Designing an antibody against RelE

The target is the bacterial addiction module toxin RelE: MSRIVTFYKTIDGRCPIQYFLDSLPSKVTQKVTWILSLLEDLDVVPSSYFKKLVGTEEIWECRIQFGSNAYRIFCFFVDNSVIVLTHGFIKKSQKIPKYEIEKAEAYRRDFLERRKRHE

The starting antibody Fv, numbered sequentially along each chain, is: VH: EVQLVESGGGLVKPGGSLRLSCAASGFTFSIHRMNWVRQAPGKGLEWVGRIKSKGNGAPTDYAAPVKGRFTISRDDSKNTLYLQMNSLKSEDTAVYYCTTEGISVRSYNGLAYWGQGTLVTVSS VL: QSVLTQPPSVSGAPGQRVTISCTGSSSNIGGGNWVYWYQQLPGTAPKLIIYGNSNRPSGVPDRFSASKSGPSASLAITGLQAEDEADYYCQSYDDSLGDAEVFGTGTKVTVL

Co-folded model of the target and the binder:
Amino acid sequence: MSRIVTFYKTIDGRCPIQYFLDSLPSKVTQKVTWILSLLEDLDVVPSSYFKKLVGTEEIWECRIQFGSNAYRIFCFFVDNSVIVLTHGFIKKSQKIPKYEIEKAEAYRRDFLERRKRHE
Amino acid sequence: EVQLVESGGGLVKPGGSLRLSCAASGFTFSIHRMNWVRQAPGKGLEWVGRIKSKGNGAPTDYAAPVKGRFTISRDDSKNTLYLQMNSLKSEDTAVYYCTTEGISVRSYNGLAYWGQGTLVTVSS
Amino acid sequence: QSVLTQPPSVSGAPGQRVTISCTGSSSNIGGGNWVYWYQQLPGTAPKLIIYGNSNRPSGVPDRFSASKSGPSASLAITGLQAEDEADYYCQSYDDSLGDAEVFGTGTKVTVL
Repeated sequence: MSRIVTFYKTIDGRCPIQYFLDSLPSKVTQKVTWILSLLEDLDVVPSSYFKKLVGTEEIWECRIQFGSNAYRIFCFFVDNSVIVLTHGFIKKSQKIPKYEIEKAEAYRRDFLERRKRHE
Repeated sequence: EVQLVESGGGLVKPGGSLRLSCAASGFTFSIHRMNWVRQAPGKGLEWVGRIKSKGNGAPTDYAAPVKGRFTISRDDSKNTLYLQMNSLKSEDTAVYYCTTEGISVRSYNGLAYWGQGTLVTVSS
Repeated sequence: QSVLTQPPSVSGAPGQRVTISCTGSSSNIGGGNWVYWYQQLPGTAPKLIIYGNSNRPSGVPDRFSASKSGPSASLAITGLQAEDEADYYCQSYDDSLGDAEVFGTGTKVTVL
């Protein structure tokens, strides 16, 4: 069972996850893309790389450690076979800022509302 | 379909200037980093430089042989990448390609799309 | 500046296997940067045939394969065909040059 990983885009064509990936050193983006490929290839992805975000119903986090930095990419599922990446950030503290969660939830809502209009 | 079309090549004397353009279509140009790669006649590929998205401030990086002489810019409203070449030397004679990286998670950082190139000849 | 080293040429008869080496340094391949391979047919732009060390884009035959070990990478072509006659380049990123892209010196594959 393979999945498809795709990027959320705003209505005006901006792509927050692409801007994040573009901001990173090449070694980091290489590791990020390897971990994202696991989401497409593995039926069960180890929780060290991928887990549901506690306190949300629909948001998942992709977890990347590289050197001293902990990177996070938020995403959500569509139809159990499509994973939509919303955005990424560097985790600066033990707790994920609430505004990052709210951002992912807003992107998910926008995606689903626009999908309904075109269906 | 993704398309990249270079233009503006030609014959120029040493010390001269030339501006190349690359018209892009079939993808969201504004979110992708863009590259110039050149190939002297009968020689190998050589990276010239890169410009990142405007969302990241459009920073540029250059190969040492062209740093200070070449400038990469982009106009996202026209889906166009530019290469301004100043103080041209005979060793700048090459076919110039514009390229962009792959748009899938598996091919990120690979140069998946290439134009057909435009020839620049620097000769007396 | 930095360049990845490839043999200038390799040759094989139809149906044979040829390999192309690509040797870098600790600032590029040996430092963990990934390797990409390009095929350039005569008079055409390069085409990406291997990404992320060993993956094939859609449409690239499975007789092309690649691997990476330490500072070196290798491209293999099995079942060599006349249409494989081309120039082949490896490419990576170099840490010492601010993530500059670096290409290999290129290898001409000749089908005998």

All structures and effects described here are a structural model's predictions, likely but not verified by experiment.

Step 1. What happens when the starting design, our first parent, takes heavy S30→Q and light Y93→I? Prediction: The pair is computed to be harmless but brings no gain, so the parent stays. In CDR-L3, isoleucine rests against target S26 as tyrosine does, which suggests that this contact needs no aromatic ring. Heavy position 30, in CDR-H1, only trades a faint touch on target Y19 for one on target G13. Hydrogen bonds from heavy R33 and light N33 disappear without apparent cost.

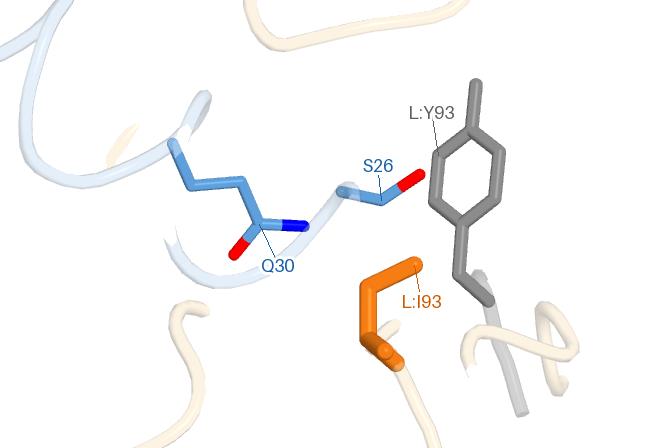
Light Y93→I is shown with target S26 and Q30, with the old side chain gray, the new one orange and the target's residues blue. In every panel, a dashed line is a polar contact in that particular model; the text goes by what most predictions agree on, which may be fewer bonds.

Step 2. How does the design respond to two threonines, heavy S30→T and heavy V105→T? Prediction: Binding is expected to be about the same, and neither substitution is kept. Heavy V105, in CDR-H3, lies against a hydrophobic patch formed by target V5, F7 and L36. Threonine has nearly the same branched shape and keeps those contacts, so the patch seems to tolerate a hydroxyl on a side chain that fits. Heavy T30, like serine, only grazes target Y19.

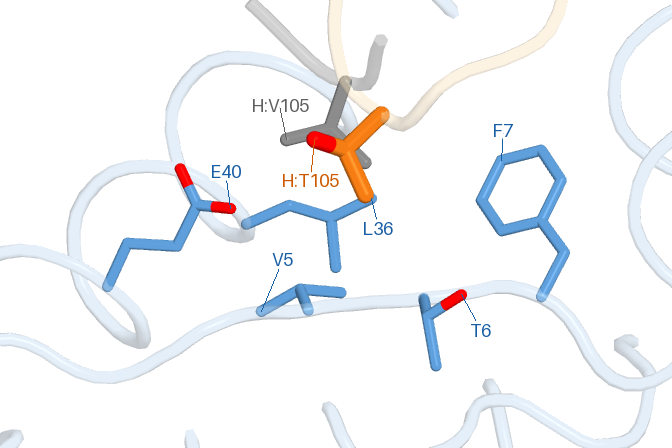
Heavy V105→T is shown with target V5, T6, F7, L36 and E40.

Step 3. What follows from heavy Y108→E together with light D95→G? Prediction: This is predicted to be very harmful, and the parent stands. The variant cannot be placed on the target with confidence, so only the old contacts can guide us. Heavy Y108, in CDR-H3, lies against target L21, T29 and T33 and hydrogen bonds to the backbone of target D22. Glutamate would bring a negative charge to a partly nonpolar surface near that acid. Glycine in CDR-L3 would also remove the salt bridge from light D95 to target K27. Either change could account for the loss.

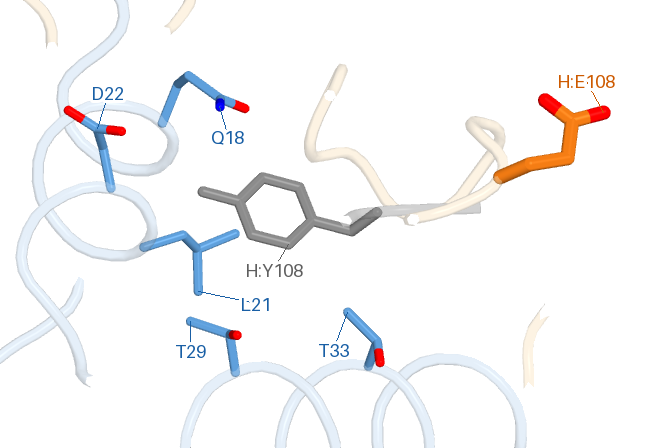
Heavy Y108→E, with the variant laid onto the parent's pose, is shown with target Q18, L21, D22, T29 and T33.

Step 4. Do heavy I103→L and heavy R106→K, both in CDR-H3, make a difference? Prediction: The variant is expected to be a stronger binder and becomes the parent. Lysine keeps the positive charge, the packing on target S37 and the salt bridge to target D41, though it lacks arginine's bridge to target E40. Neither residue at heavy 103 holds a steady contact with the target. Elsewhere, heavy T28 gains a hydrogen bond to target K9, while heavy R33 stops packing on target D22. These contacts do not clearly explain the gain.

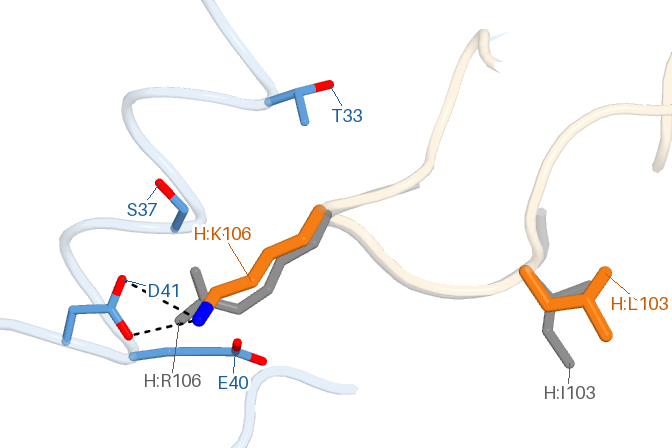
Heavy R106→K and I103→L are shown with target T33, S37, E40 and D41.

Step 5. What about light G31→Q with light Y36→T, in CDR-L1? Prediction: Together they are predicted to be harmless, though no improvement, and they are set aside. The backbone of light G31 hydrogen bonds to target K27, whereas glutamine merely brushes that lysine. Light Y36 has only a glancing contact with target Q30, and threonine has no steady one. The bond from heavy T28 to target K9 also goes, so these interactions appear dispensable.

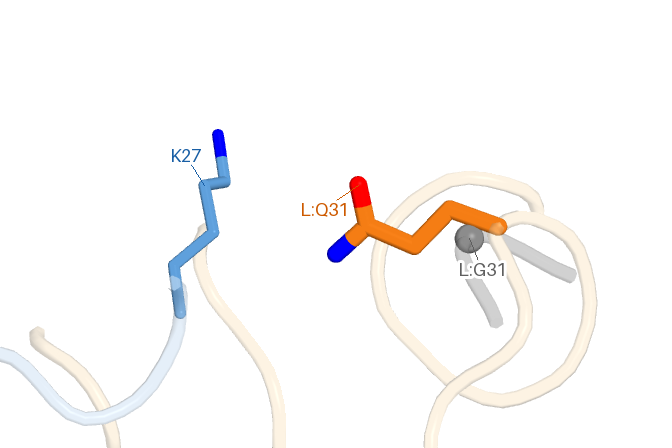
Light G31→Q, with the parent laid onto the new pose, is shown with target K27.

Step 6. Where do heavy G55→I and heavy Y108→D take the design? Prediction: The combination is computed to be unfavorable and is dropped. In CDR-H2, isoleucine packs against target Y19, which glycine hardly reaches. Aspartate, however, gives up the tyrosine's packing on target L21, T29 and T33 and its hydrogen bond, in this parent, to target Q18. Only a faint touch on target T33 remains. As in step 3, an acid at heavy 108 seems a poor match for this surface, although it comes with a second substitution each time.

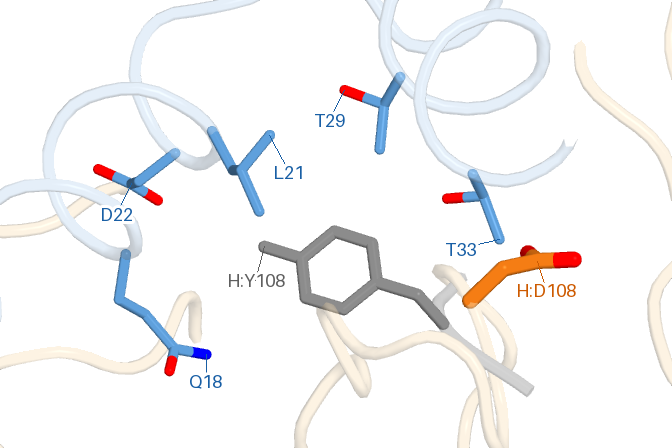
Heavy Y108→D is shown with target Q18, L21, D22, T29 and T33.

Step 7. What is the effect of heavy N56→A combined with light W34→R? Prediction: These substitutions are predicted to be helpful, and both are carried forward. In CDR-L1, arginine preserves the tryptophan's backbone hydrogen bond to target Q30 and its packing on target Q30 and W34, then adds packing and a hydrogen bond at target T33. A long side chain with a polar tip plausibly suits this helix face. In CDR-H2, alanine loses asparagine's hydrogen bonds to target Y19 and D22 but sits against both residues. Nearby, heavy K52 gains a bond to the backbone of target L24. The credit cannot be divided between the two changes.

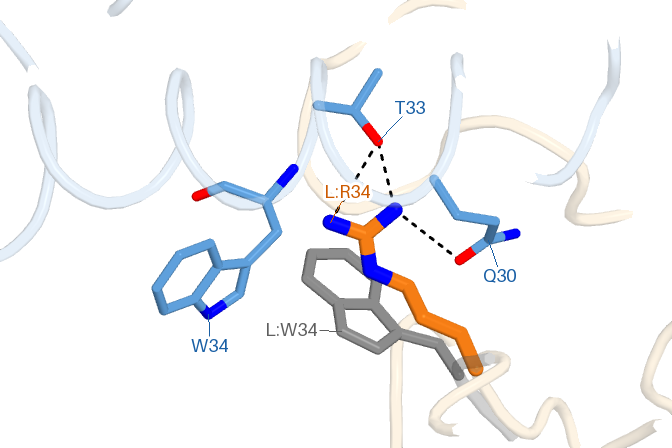
Light W34→R, with the earlier parent laid onto the new pose, is shown with target Q30, T33 and W34.

Step 8. How do heavy S53→A and heavy K106→E fare? Prediction: A much weaker binder is expected, so the parent is unchanged. Glutamate loses the lysine's packing on target S37 and salt bridge to target D41, and it sits close to the like charge of target E40. In CDR-H2, alanine keeps the packing on target Y19 and the backbone hydrogen bond to target D22, but lacks the hydroxyl that also bonds to that aspartate. Charge repulsion and the missing bond probably both matter.

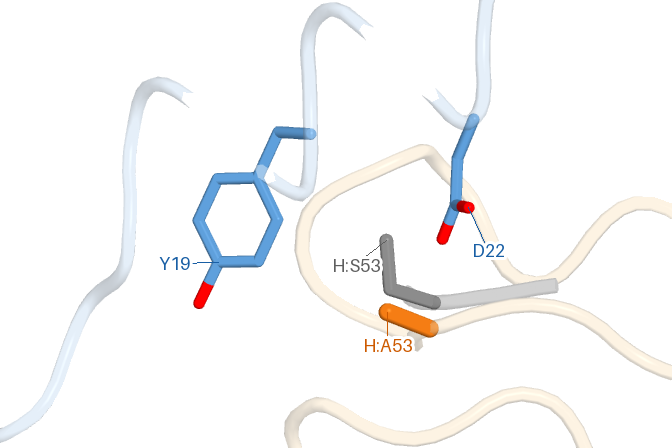
Heavy S53→A is shown with target Y19 and D22.

Step 9. Suppose we make heavy P59→K and heavy V105→L: what then? Prediction: The pair is predicted to be harmful and is not kept. Leucine still contacts target V5 and L36, but it exchanges target F7 and S37 for target T33. Since threonine is tolerated here, the patch may prefer a short, branched side chain. Heavy P59, just past the tip of CDR-H2, scarcely touches target D22, and lysine finds no steady partner. Removing proline might still disturb the loop, as heavy K52 loses its bond to target L24 and heavy S53 its packing on target Y19.

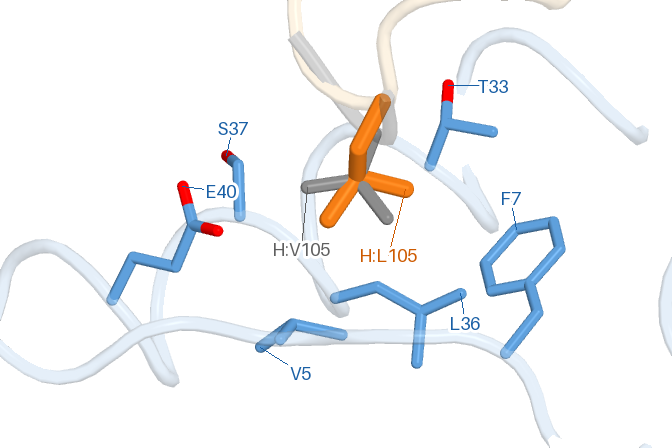
Heavy V105→L is shown with target V5, F7, T33, L36, S37 and E40.

Step 10. What comes of heavy L103→M with light D99→T? Prediction: The net effect is computed to be neutral, and the parent remains. Methionine packs on target F7 and Q18, which leucine only skims in this parent. In CDR-L3, threonine loses the aspartate's hydrogen bond to the backbone of target S26 and most of its contact with that residue. The gain and loss may cancel, or both may be small.

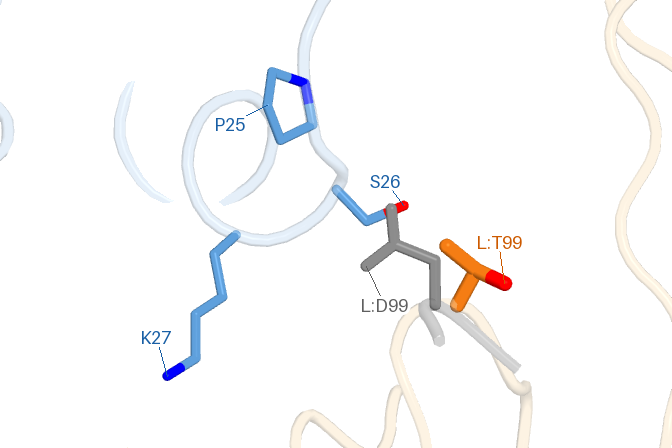
Light D99→T is shown with target P25, S26 and K27.

Step 11. Does anything change with heavy K52→R and heavy N109→T? Prediction: The variant is expected to be a weaker binder and is discarded. Arginine reproduces the lysine's packing on target D22 and its hydrogen bonds to the backbone of target D22 and L24. At heavy 109, in CDR-H3, asparagine lightly touches target T29 and Q30, and threonine only T29. These local contacts explain little, although elsewhere light R34 and N33 lose their hydrogen bonds to target T33 and K27, respectively.

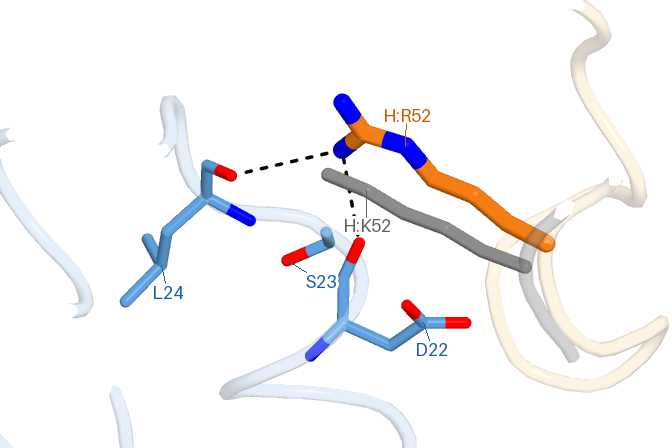
Heavy K52→R is shown with target D22, S23 and L24.

Step 12. What should we expect from light R34→N and light D95→Y? Prediction: This pairing is computed to be unfavorable, so neither change survives. Asparagine retains the backbone hydrogen bond to target Q30, but it seems too short for arginine's packing on target Q30, T33 and W34 or its bond to T33. Tyrosine lies against target K27 but cannot replace the aspartate's salt bridge. Light G31 and N33 also lose their hydrogen bonds to that lysine, so the light chain's hold appears to loosen at both sites.

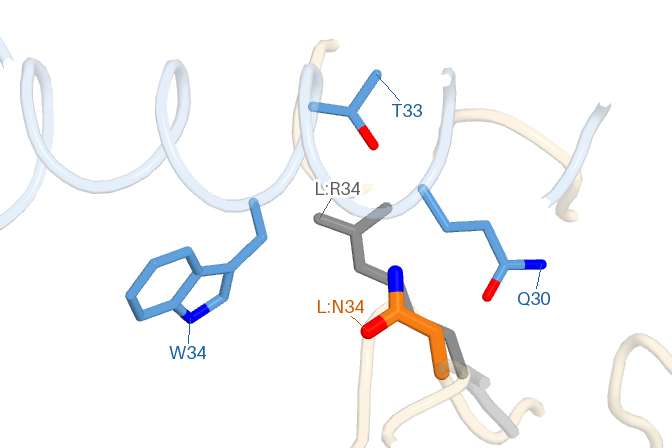
Light R34→N is shown with target Q30, T33 and W34.

Step 13. What happens when the neighbors heavy Y108→L and heavy N109→F change together? Prediction: The change is predicted to be helpful, and this variant becomes the parent. Leucine gives up the tyrosine's hydrogen bonds to target Q18 and D22 and only lightly touches target Q18, L21, T29 and T33. Phenylalanine packs across target S26, T29 and Q30, where asparagine makes little contact. Heavy L103 also settles against target F7 and Q18, and heavy I31 against target Y19. The new packing may outweigh the lost bonds. Tyrosine is thus not essential at heavy 108, at least beside F109, and the trouble in steps 3 and 6 may lie with the negative charge.

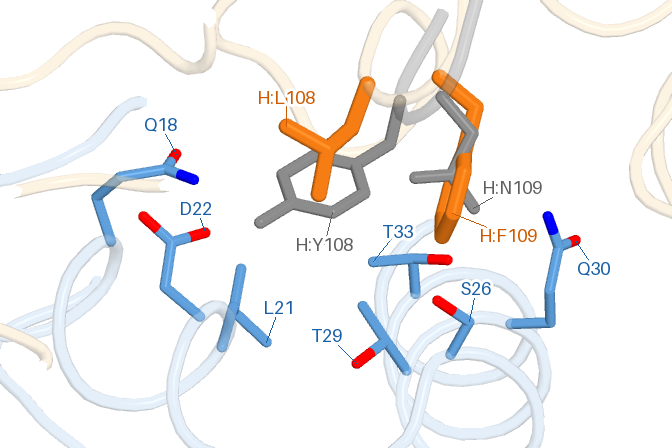
Heavy Y108→L and N109→F are shown with target Q18, L21, D22, S26, T29, Q30 and T33.

Step 14. How does the design take heavy P59→N with light R34→W, a return to the starting residue? Prediction: The result is computed to be strongly unfavorable, and the parent is retained. Tryptophan packs on target Q30, T33 and W34, and its backbone bonds to Q30, but arginine's hydrogen bonds to the side chain and backbone of target T33 are gone. Heavy N59 makes no steady contact, and heavy L103 stops packing on target F7 and Q18. The loss fits a preference for arginine at light 34, but it also echoes the removal of proline in step 9.

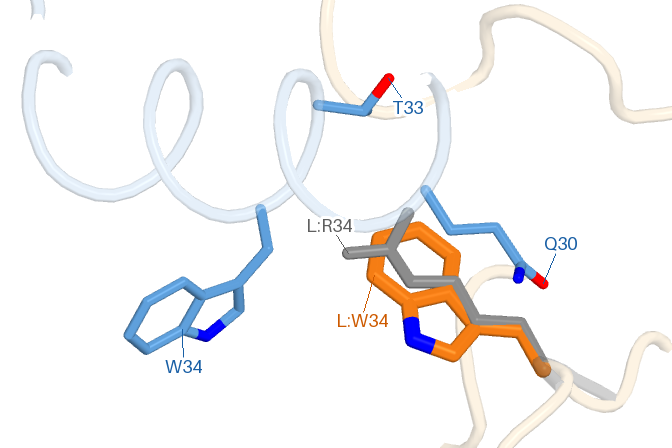
Light R34→W, with the parent laid onto the new pose, is shown with target Q30, T33 and W34.

The best design overall comes from step 13. It carries heavy N56→A, I103→L, R106→K, Y108→L and N109→F, plus light W34→R. It is expected to be a much stronger binder than the start, and its interface is modelled with confidence.

Its sequence is: VH: EVQLVESGGGLVKPGGSLRLSCAASGFTFSIHRMNWVRQAPGKGLEWVGRIKSKGAGAPTDYAAPVKGRFTISRDDSKNTLYLQMNSLKSEDTAVYYCTTEGLSVKSLFGLAYWGQGTLVTVSS VL: QSVLTQPPSVSGAPGQRVTISCTGSSSNIGGGNRVYWYQQLPGTAPKLIIYGNSNRPSGVPDRFSASKSGPSASLAITGLQAEDEADYYCQSYDDSLGDAEVFGTGTKVTVL

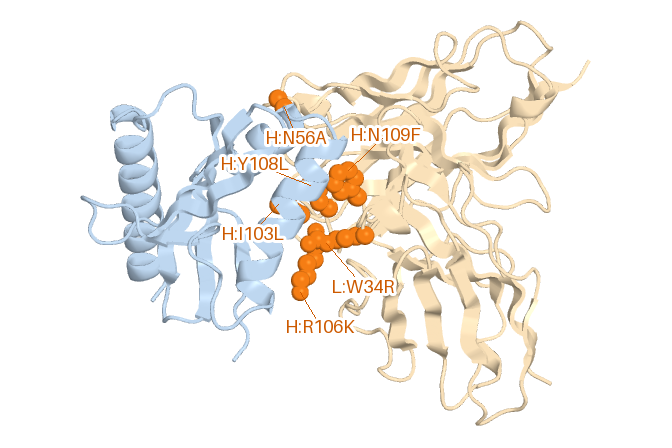
The whole final complex is shown with the target pale blue, the binder pale orange and the side chains that differ from the start as orange spheres.

What does RelE want from a binder? Because the substitutions come in pairs, each preference is an inference. The predictions favor a positive side chain at heavy 106, facing target E40 and D41, and a short, branched one at heavy 105, against target V5, F7 and L36. They favor nonpolar packing from heavy L103 on target F7 and Q18, and an aromatic ring at heavy 109, with leucine beside it, across target S26, T29 and Q30.

Around target D22, the favored arrangement has basic heavy R33 and K52, the hydroxyl of heavy S53 and a small heavy A56, with heavy I31 against target Y19. On the light chain, the predictions favor a long hydrogen bond donor, R34, at target T33 and W34, and keeping acidic D95 beside target K27.

They count against acids at heavy 106 or 108 and against asparagine or tryptophan at light 34. More tentatively, they disfavor leucine at heavy 105, replacing heavy P59, and combining heavy R52 with T109.